# Reading a nanobody interface with a Kazal-like domain

Our target is a bacterial Kazal-like domain-containing protein, and our binder is a nanobody. Every structure and every effect on binding discussed here is computed rather than measured.

Target sequence: MDQDIADDEIEYIIHSFDPDCIDESKIRDDACIKIYEPVCGCDGKTYPNSCIADISGVVKWTDGECK

Starting nanobody: QVQLQESGGGLVQAGGSLRLSCAASGGIGSYDYLAWFRQAPGKAREFAAGIEVPGGRTDYEDSVKGRFTISRDNAKNTMYLQMNSLKPEDTAVYYCAAMRLIVTDGGQLFYRIAYWGKGTQVTVSS

Predicted starting complex, target first:
């Protein structure tokens, strides 16, 4: 009945702890074009574009900002 | 309201050259970054080349560096893409885009697309 704000926060926290989301072998210091086309990483973080998500080691994302 | 109109596409043999134009009816000075994107059949639209309006710094996708040159003519409110040494994999619809500077939640500066052109087809035959 009542909106439980903790449910949304729990889902976000669970996504942030996905141990398979970050592939450390993909983390690199490459340049990315500074164009804003955001993606939501499987770690629950919004990345400014997929290039930045990729060089941060994120293996999967969806288009758009995270909620 | 800004309209972006591309021209200069067509059919060209591998190794050939084309120059694309993008005319901005509202003036290119009202934007911070101008770019060309391209979309090959069955693929996502991808950045190819861009130019900062102040200062004129350019950016290129690795696959086009050394072959493509972006430029602009402020008096004509037009930007250009000179494409040399064309390859069949350059075949795509080329779109111009006008962008505005934004500040993200992390305090970083990025360009957000404000308008797209309608696209011009470039076909490179082998």
């Amino acid at each position: 009945m009542d909106q439980d704000i903790a449910d949304d926060e729990i889902e976000y926290i669970i996504h942030s702890f996905d141990p398979d989301c970050i592939d450390e072998s993909k983390i690199r210091d490459d340049a990315c074009i500074k164009i804003y086309e955001p993606v939501c990483g499987c770690d629950g973080k919004t990345y400014p574009n997929s290039c930045i998500a990729d060089i941060s080691g994120v293996v999967k994302w969806t288009d758009g900002e995270c909620k | 309201q800004v309209q972006l109109q591309e021209s200069g596409g067509g059919l060209v043999q591998a190794g050939g050259s084309l120059r694309l134009s993008c005319a901005a009816s509202g003036g290119i000075g009202s934007y911070d970054y101008l770019a060309w994107f391209r979309q090959a059949p069955g693929k996502a639209r991808e950045f190819a080349a861009g130019i900062e309006v102040p200062g004129g710094r350019t950016d290129y996708e690795d696959s086009v560096k050394g072959r493509f040159t972006i430029s602009r003519d402020n008096a004509k409110n037009t930007m250009y893409l000179q494409m040399n040494s064309l390859k069949p994999e350059d075949t795509a619809v080329y779109y111009c885009a006008a962008m505005r500077l934004i500040v993200t939640d992390g305090g970083q500066l990025f360009y957000r697309i404000a308008y797209w052109g309608k696209g011009t087809q470039v076909t490179v035959s082998s």

Numbering runs sequentially along each chain, not by an antibody scheme.

The nanobody meets the target mainly through CDR3. Its Phe110 lies against target Lys34, Ile35, Tyr36, Pro48 and Ile52, while its Tyr111 forms backbone-to-backbone hydrogen bonds with target Lys34 and Tyr36. Binder Ile102 and Thr104 rest on target Tyr36, and binder Met99 on target Ile35. Outside CDR3, framework Phe47 covers target Ile33 and Ile35, and CDR2's Asp59 meets target Ile33. This is our first working design.

## CDR3 and the target's Ile33 to Glu37 loop

Problem: F110P+Y111S replaces the packed ring and its hydrogen-bonded neighbour. Would you predict a better or a worse binder?

Solution: A far worse one, with no reliable placement on the target. Proline may both sacrifice packing and distort the adjacent backbone pairing.

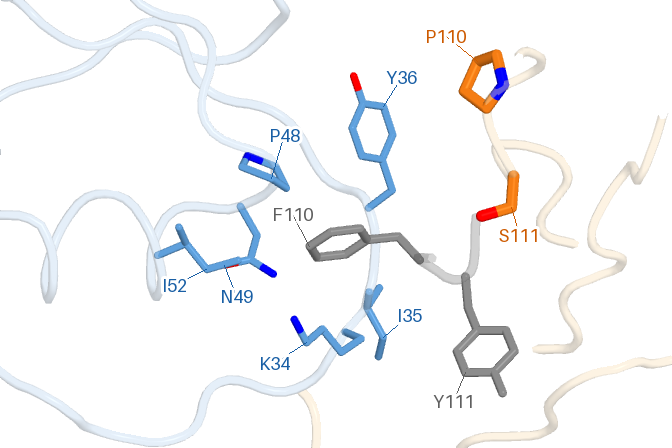
F110P+Y111S overlaid on the earlier pose, with old side chains gray, new ones orange, and target residues, including Lys34, Tyr36 and Pro48, blue. In every panel, a dashed line is a polar contact in that particular model; the text follows the consensus of the predictions, so the two can differ.

Problem: Binder Ile102 and Thr104 pack against target Tyr36, which Arg112 grazes, while Tyr33 brushes target Ile33 and Ile35. Would Y33F+I102V+T104I+R112K be expected to raise or lower binding?

Solution: Neither, most likely, so the working design stays. Val102 loses its contact, but Ile104 reaches target Tyr36 and Pro48, and Phe33 settles on target Ile33. Gains and losses may cancel.

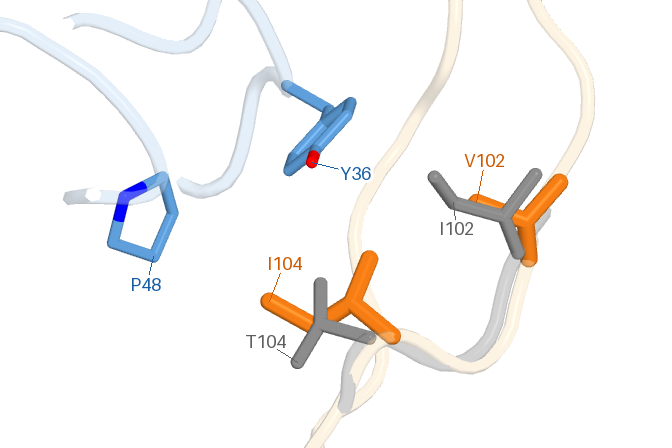
T104I+I102V beside target Tyr36 and Pro48.

Problem: Y33W+L109P+Y111W+I113T changes Tyr111 and three residues lightly touching the target: Tyr33 at Ile33 and Ile35, Leu109 at Lys34, and Ile113 at Glu37. Is predicted binding enhanced?

Solution: No, greatly diminished, and no convincing complex forms. Bulky tryptophans or a rigid proline could be responsible.

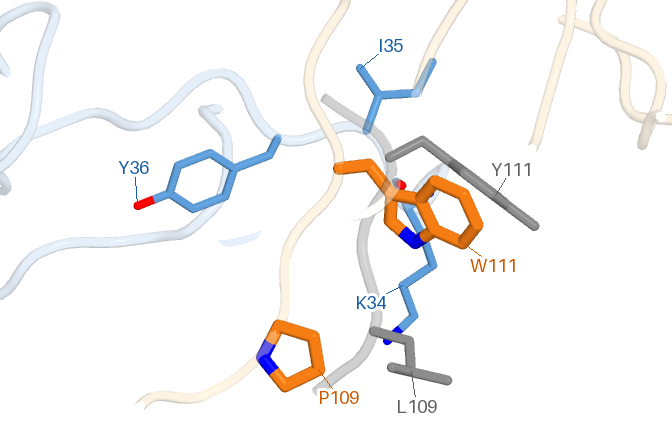
Y111W+L109P overlaid on the earlier pose, near target Lys34, Ile35 and Tyr36.

Problem: Y33H+Y111Q gives those same two tyrosine positions smaller polar side chains. Say whether it raises predicted binding.

Solution: It doesn't; it lowers it sharply, leaving the placement uncertain. Glutamine has the same backbone groups as tyrosine, so one or both original side chains probably matter.

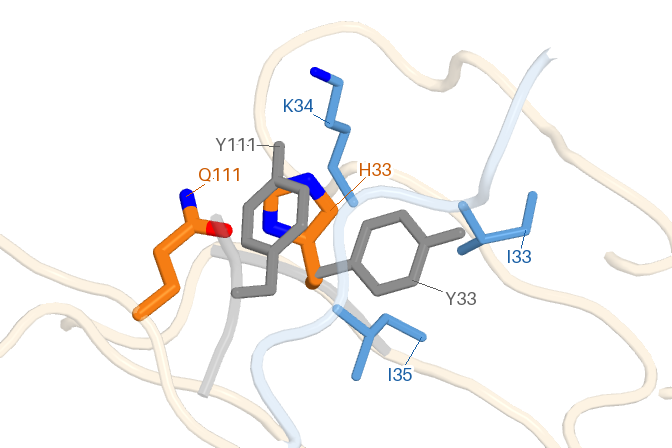
Y111Q+Y33H near target Ile33, Lys34 and Ile35.

Problem: D59L+F110Y+Y111I+I113L alters the Phe110 and Tyr111 pair, Asp59 on target Ile33, and Ile113 near target Glu37. Do you expect a better or a worse binder?

Solution: Much worse, by prediction. No dependable pose remains, so contacts cannot single out a cause.

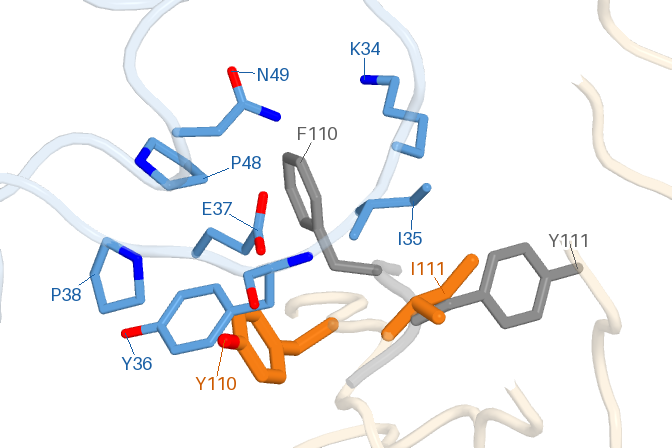
F110Y+Y111I overlaid on the earlier pose, near target Lys34, Tyr36 and Pro48.

## Around target Lys34 and Tyr36

Problem: Binder Thr104 rests on target Tyr36, and Gln108 just reaches target Lys34. Would T104V+Q108E be expected to raise or lower binding?

Solution: Raise it, most likely, and this becomes the working design. Glu108 forms a salt bridge with target Lys34, while Val104 stays on Tyr36 with a methyl replacing a hydroxyl. Either charge pairing or a more hydrophobic surface against the ring could explain the gain.

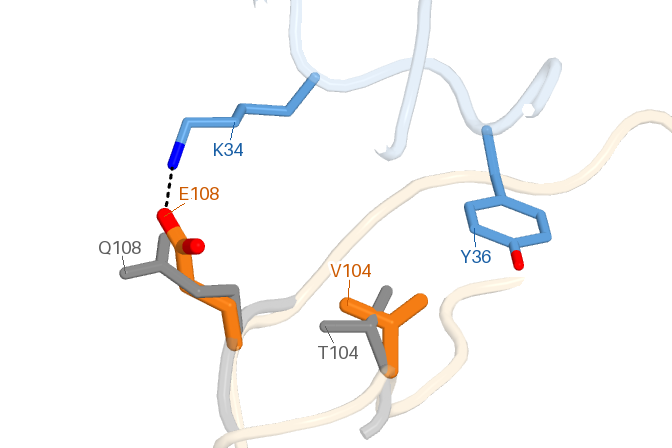
Q108E+T104V with target Lys34 and Tyr36.

Problem: Y33G+Y111I removes the binder's rings beside target Ile33 and Ile35 and at the backbone pairing. Is modelled binding enhanced?

Solution: No, severely diminished, with no settled pose. Glycine may leave a cavity, and isoleucine's branching may disturb CDR3.

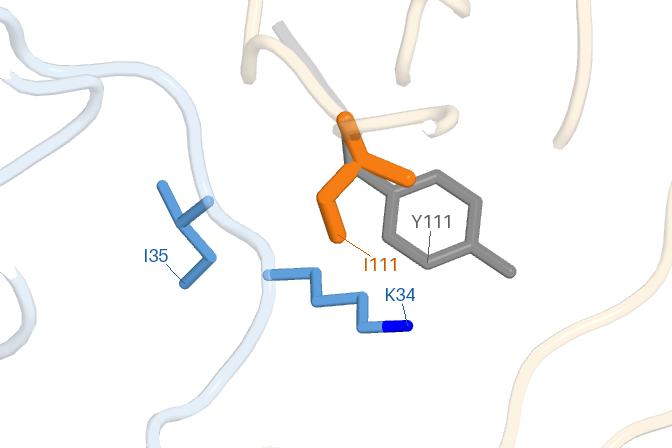
Y111I beside target Lys34 and Ile35.

Problem: D59Y+M99I+L109W+F110V changes residues touching target Ile33, Ile35 and, faintly, Lys34, along with the broadly packed Phe110. Say whether it raises predicted binding.

Solution: It doesn't; it lowers it, and the nanobody sits differently. Val110 now meets target Asp54 and Trp61, Trp109 skims target Ser50 and Trp61, and Tyr59 and Ile99 meet target Ile35 and Ile33, respectively. Valine may be too small to hold the original site.

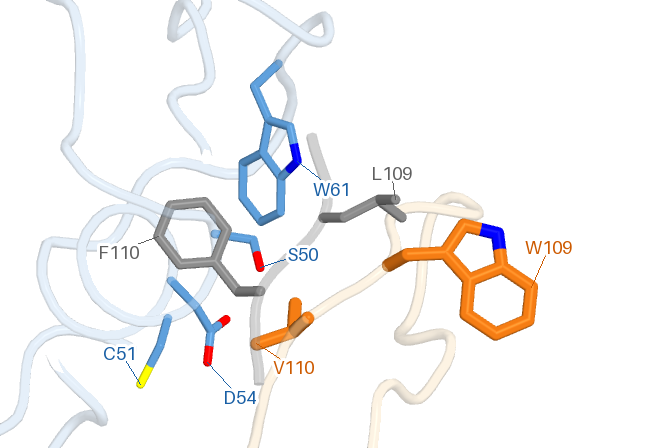
F110V+L109W near target Ser50, Asp54 and Trp61, with the old binder overlaid on the new pose.

Problem: Binder Leu34 makes no steady contact, Met99 lies on target Ile35, and Leu109 and Arg112 graze target Lys34 and Tyr36, respectively. Does L34M+M99A+L109G+R112K make a better or a worse predicted binder?

Solution: A better one, and all four mutations join the working design. Lys112 packs against target Tyr36. Ala99 and Phe110 are off target Ile35, which binder Tyr33 now covers. Alanine may make room and glycine may relax the loop, but no mutation is isolated, and R112K already appeared in a neutral design.

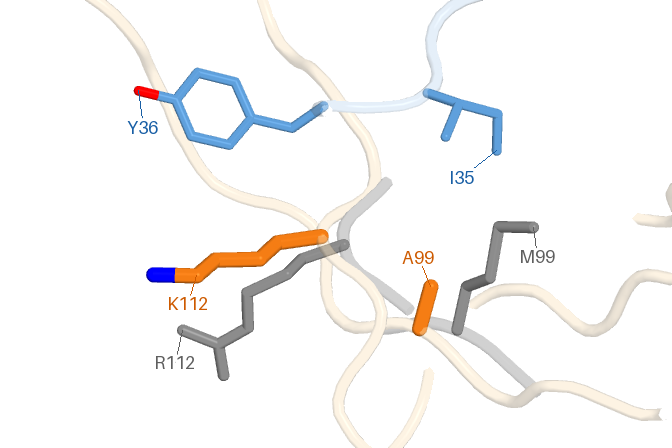
R112K+M99A with target Ile35 and Tyr36.

## The binder's 108 to 111 stretch

Problem: Gly109 grazes target Lys34, and Phe110 now contacts target Lys34, Tyr36, Pro48 and Ile52. Is predicted binding enhanced by G109S+F110L?

Solution: No, heavily diminished, without a trustworthy pose. Leucine is hydrophobic, but perhaps cannot span this patch as a flat ring does. Serine may also contribute.

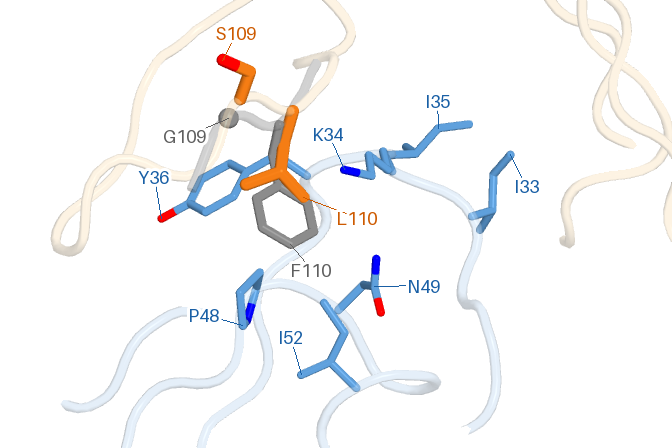
F110L+G109S near target Lys34, Tyr36, Pro48 and Ile52.

Problem: Y33Q+E108Y+F110L+Y111V replaces the ring on target Ile35, the salt bridge to target Lys34, and the Phe110 and Tyr111 pair. Say whether it raises computed binding.

Solution: It doesn't; binding falls steeply and no clear pose emerges. Probably too many supports disappear together.

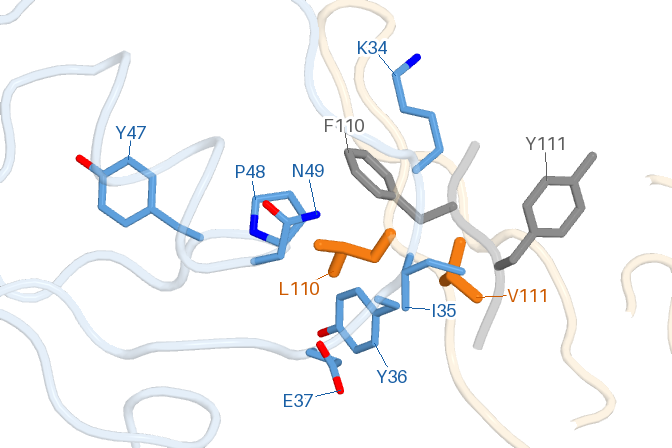
F110L+Y111V overlaid on the earlier pose, near target Lys34, Tyr36 and Pro48.

Problem: E108Q+G109R changes the salt-bridge partner of target Lys34 and the glycine grazing it. Is the predicted binder better or worse?

Solution: Neither; it stays comparable and is not carried forward. Both new residues only brush target Lys34, but binder Glu52 takes over the salt bridge and Asp59 packs there too. Binder Phe37 replaces Phe47 on target Ile35, and Val104 leaves target Tyr36. The substitute bridge may offset the lost one.

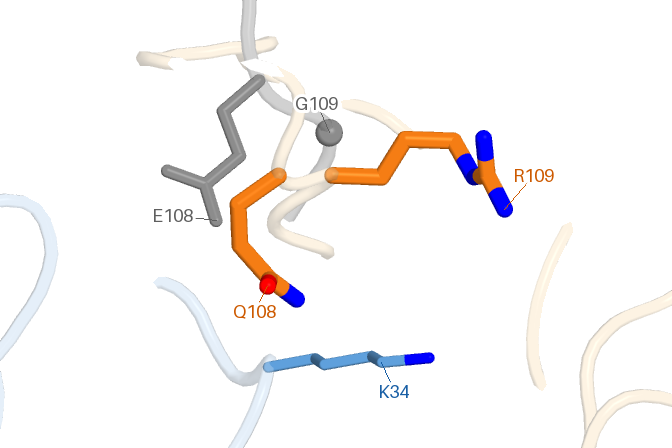
E108Q+G109R beside target Lys34.

Problem: G109A+Y111E changes that same glycine and the tyrosine backbone-paired with target Lys34 and Tyr36. Should we expect it to raise or lower binding?

Solution: Lower it, most likely by a lot, with no credible complex. Glutamate might seem to suit a nearby lysine, but its charge may be a poor substitute for a ring.

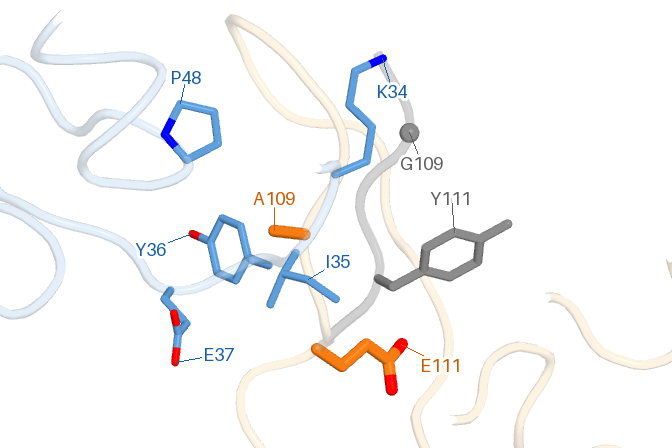
Y111E+G109A overlaid on the earlier pose, near target Lys34, Tyr36 and Glu37.

Problem: I102L+V104I+F110Y+Y111T changes two aliphatic contacts with target Tyr36, plus the Phe110 and Tyr111 pair. Is modelled binding enhanced?

Solution: No, strongly diminished, and the pose is unresolved. Ile104 appeared in a neutral design, so suspicion falls more on the added hydroxyl at 110 or the missing ring at 111.

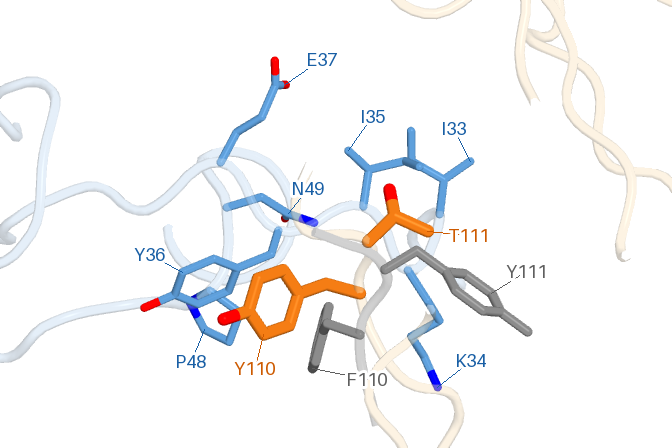
F110Y+Y111T overlaid on the earlier pose, near target Lys34, Tyr36 and Pro48.

## CDR1 and CDR3 side chains

Problem: Binder Tyr31 and Arg100 have no lasting target contact. Say whether Y31I+R100I raises predicted binding.

Solution: It doesn't; binding is flat, and we keep the working design. Neither isoleucine engages the target, which probably explains the indifference.

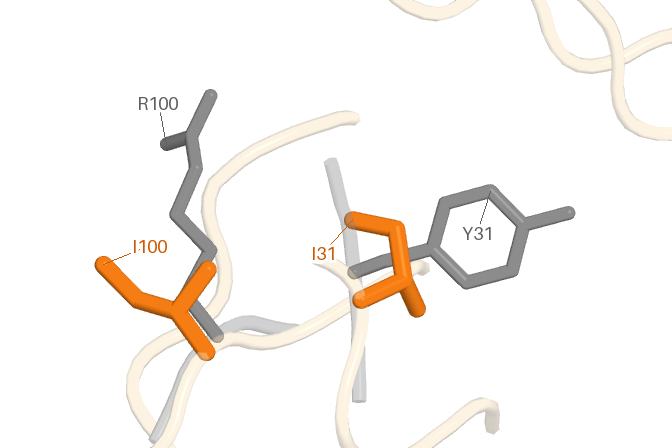
Y31I+R100I, with no target residue close enough to draw.

Problem: Ile102 and Val104 lie on target Tyr36, Gly109 skims target Lys34, and Tyr111 pairs with both. Would you predict a better or a worse binder from I102F+V104A+G109K+Y111I?

Solution: A far worse one, which cannot be placed with confidence. Losing Tyr111 is a plausible cause, though reshaping the surface against target Tyr36 could also hurt.

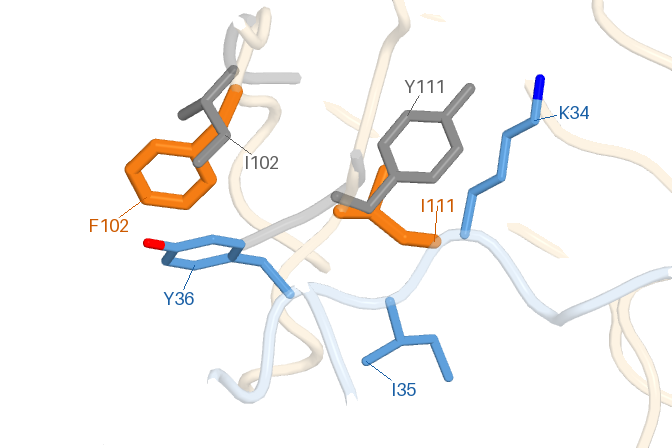
Y111I+I102F near target Lys34, Ile35 and Tyr36.

Problem: G109S+F110I revisits the glycine by target Lys34 and the ring reaching target Pro48 and Ile52. Is it expected to raise or lower binding?

Solution: Lower it greatly, most likely, with no reliable pose. Isoleucine may lack the ring's breadth, as leucine does, but both designs carry G109S, so serine remains a suspect.

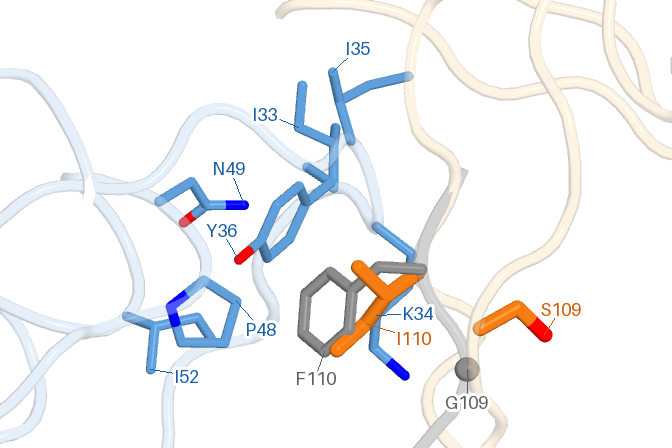
F110I+G109S overlaid on the earlier pose, near target Tyr36, Pro48 and Ile52.

Problem: Tyr33 covers target Ile35, Ile102 and Lys112 meet target Tyr36, and Tyr111 supplies the backbone pairing. Is predicted binding enhanced by Y33F+I102V+Y111H+K112L?

Solution: No, greatly diminished. Yet His111 keeps the hydrogen bonds and packs against target Lys34, and Val102 and Leu112 still meet target Tyr36. Phe33 loosens from target Ile35, but the contacts do not explain so large a loss.

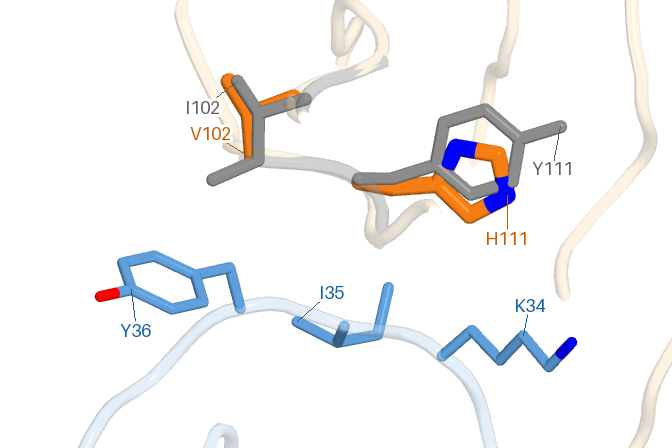
Y111H+I102V with target Lys34, Ile35 and Tyr36.

Problem: Y33K+G109D puts charges in place of the ring on target Ile35 and the glycine near target Lys34. Say whether it raises predicted binding.

Solution: It doesn't; it lowers it. Lys33 holds no steady contact, and Asp109 merely brushes target Lys34. Hydrophobic packing seems to be lost without a salt bridge in return.

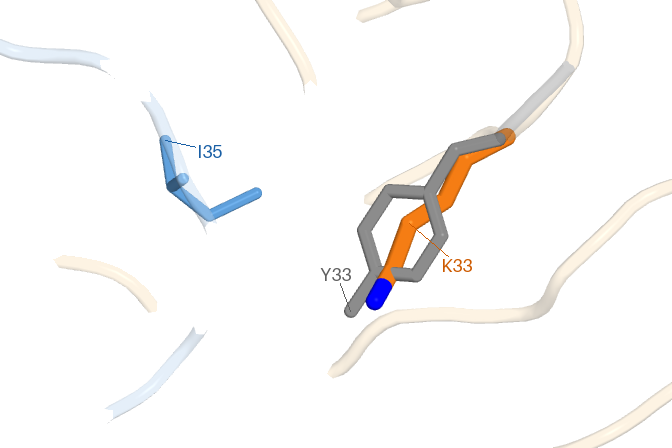
Y33K beside target Ile35.

## The whole interface

The best design combines T104V+Q108E with L34M+M99A+L109G+R112K. It is predicted to bind far better than the start, with moderate confidence in the modelled interface.

Its sequence: QVQLQESGGGLVQAGGSLRLSCAASGGIGSYDYMAWFRQAPGKAREFAAGIEVPGGRTDYEDSVKGRFTISRDNAKNTMYLQMNSLKPEDTAVYYCAAARLIVVDGGEGFYKIAYWGKGTQVTVSS

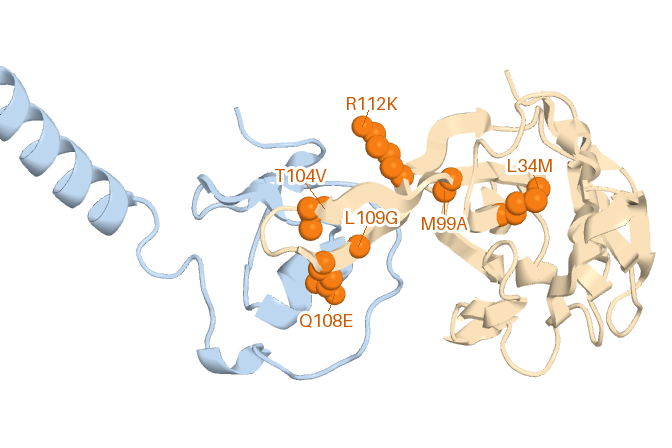
The final complex, with the target pale blue, the binder pale orange, and side chains that differ from the start as orange spheres.

What does this target want? The predictions favor a CDR3 that pairs its backbone with target Lys34 and Tyr36 through Tyr111, and lays Phe110 across target Lys34, Tyr36, Pro48 and Ile52. Every design changing either residue fares worse, although each carries other mutations too.

Around that core, they favor nonpolar packing on target Tyr36 from Ile102, Val104 and probably the carbon chain of Lys112, with aromatic Tyr33 and Phe47 covering target Ile35 and Phe47 also reaching target Ile33. An acidic partner appears to suit target Lys34, though it need not be Glu108. Small residues at binder positions 99 and 109 belong to the best combination, without individual proof.

The predictions argue against replacing the rings at binder positions 110 and 111, even with other aromatics, and against trading the packing on target Ile35 for charges that find no partner.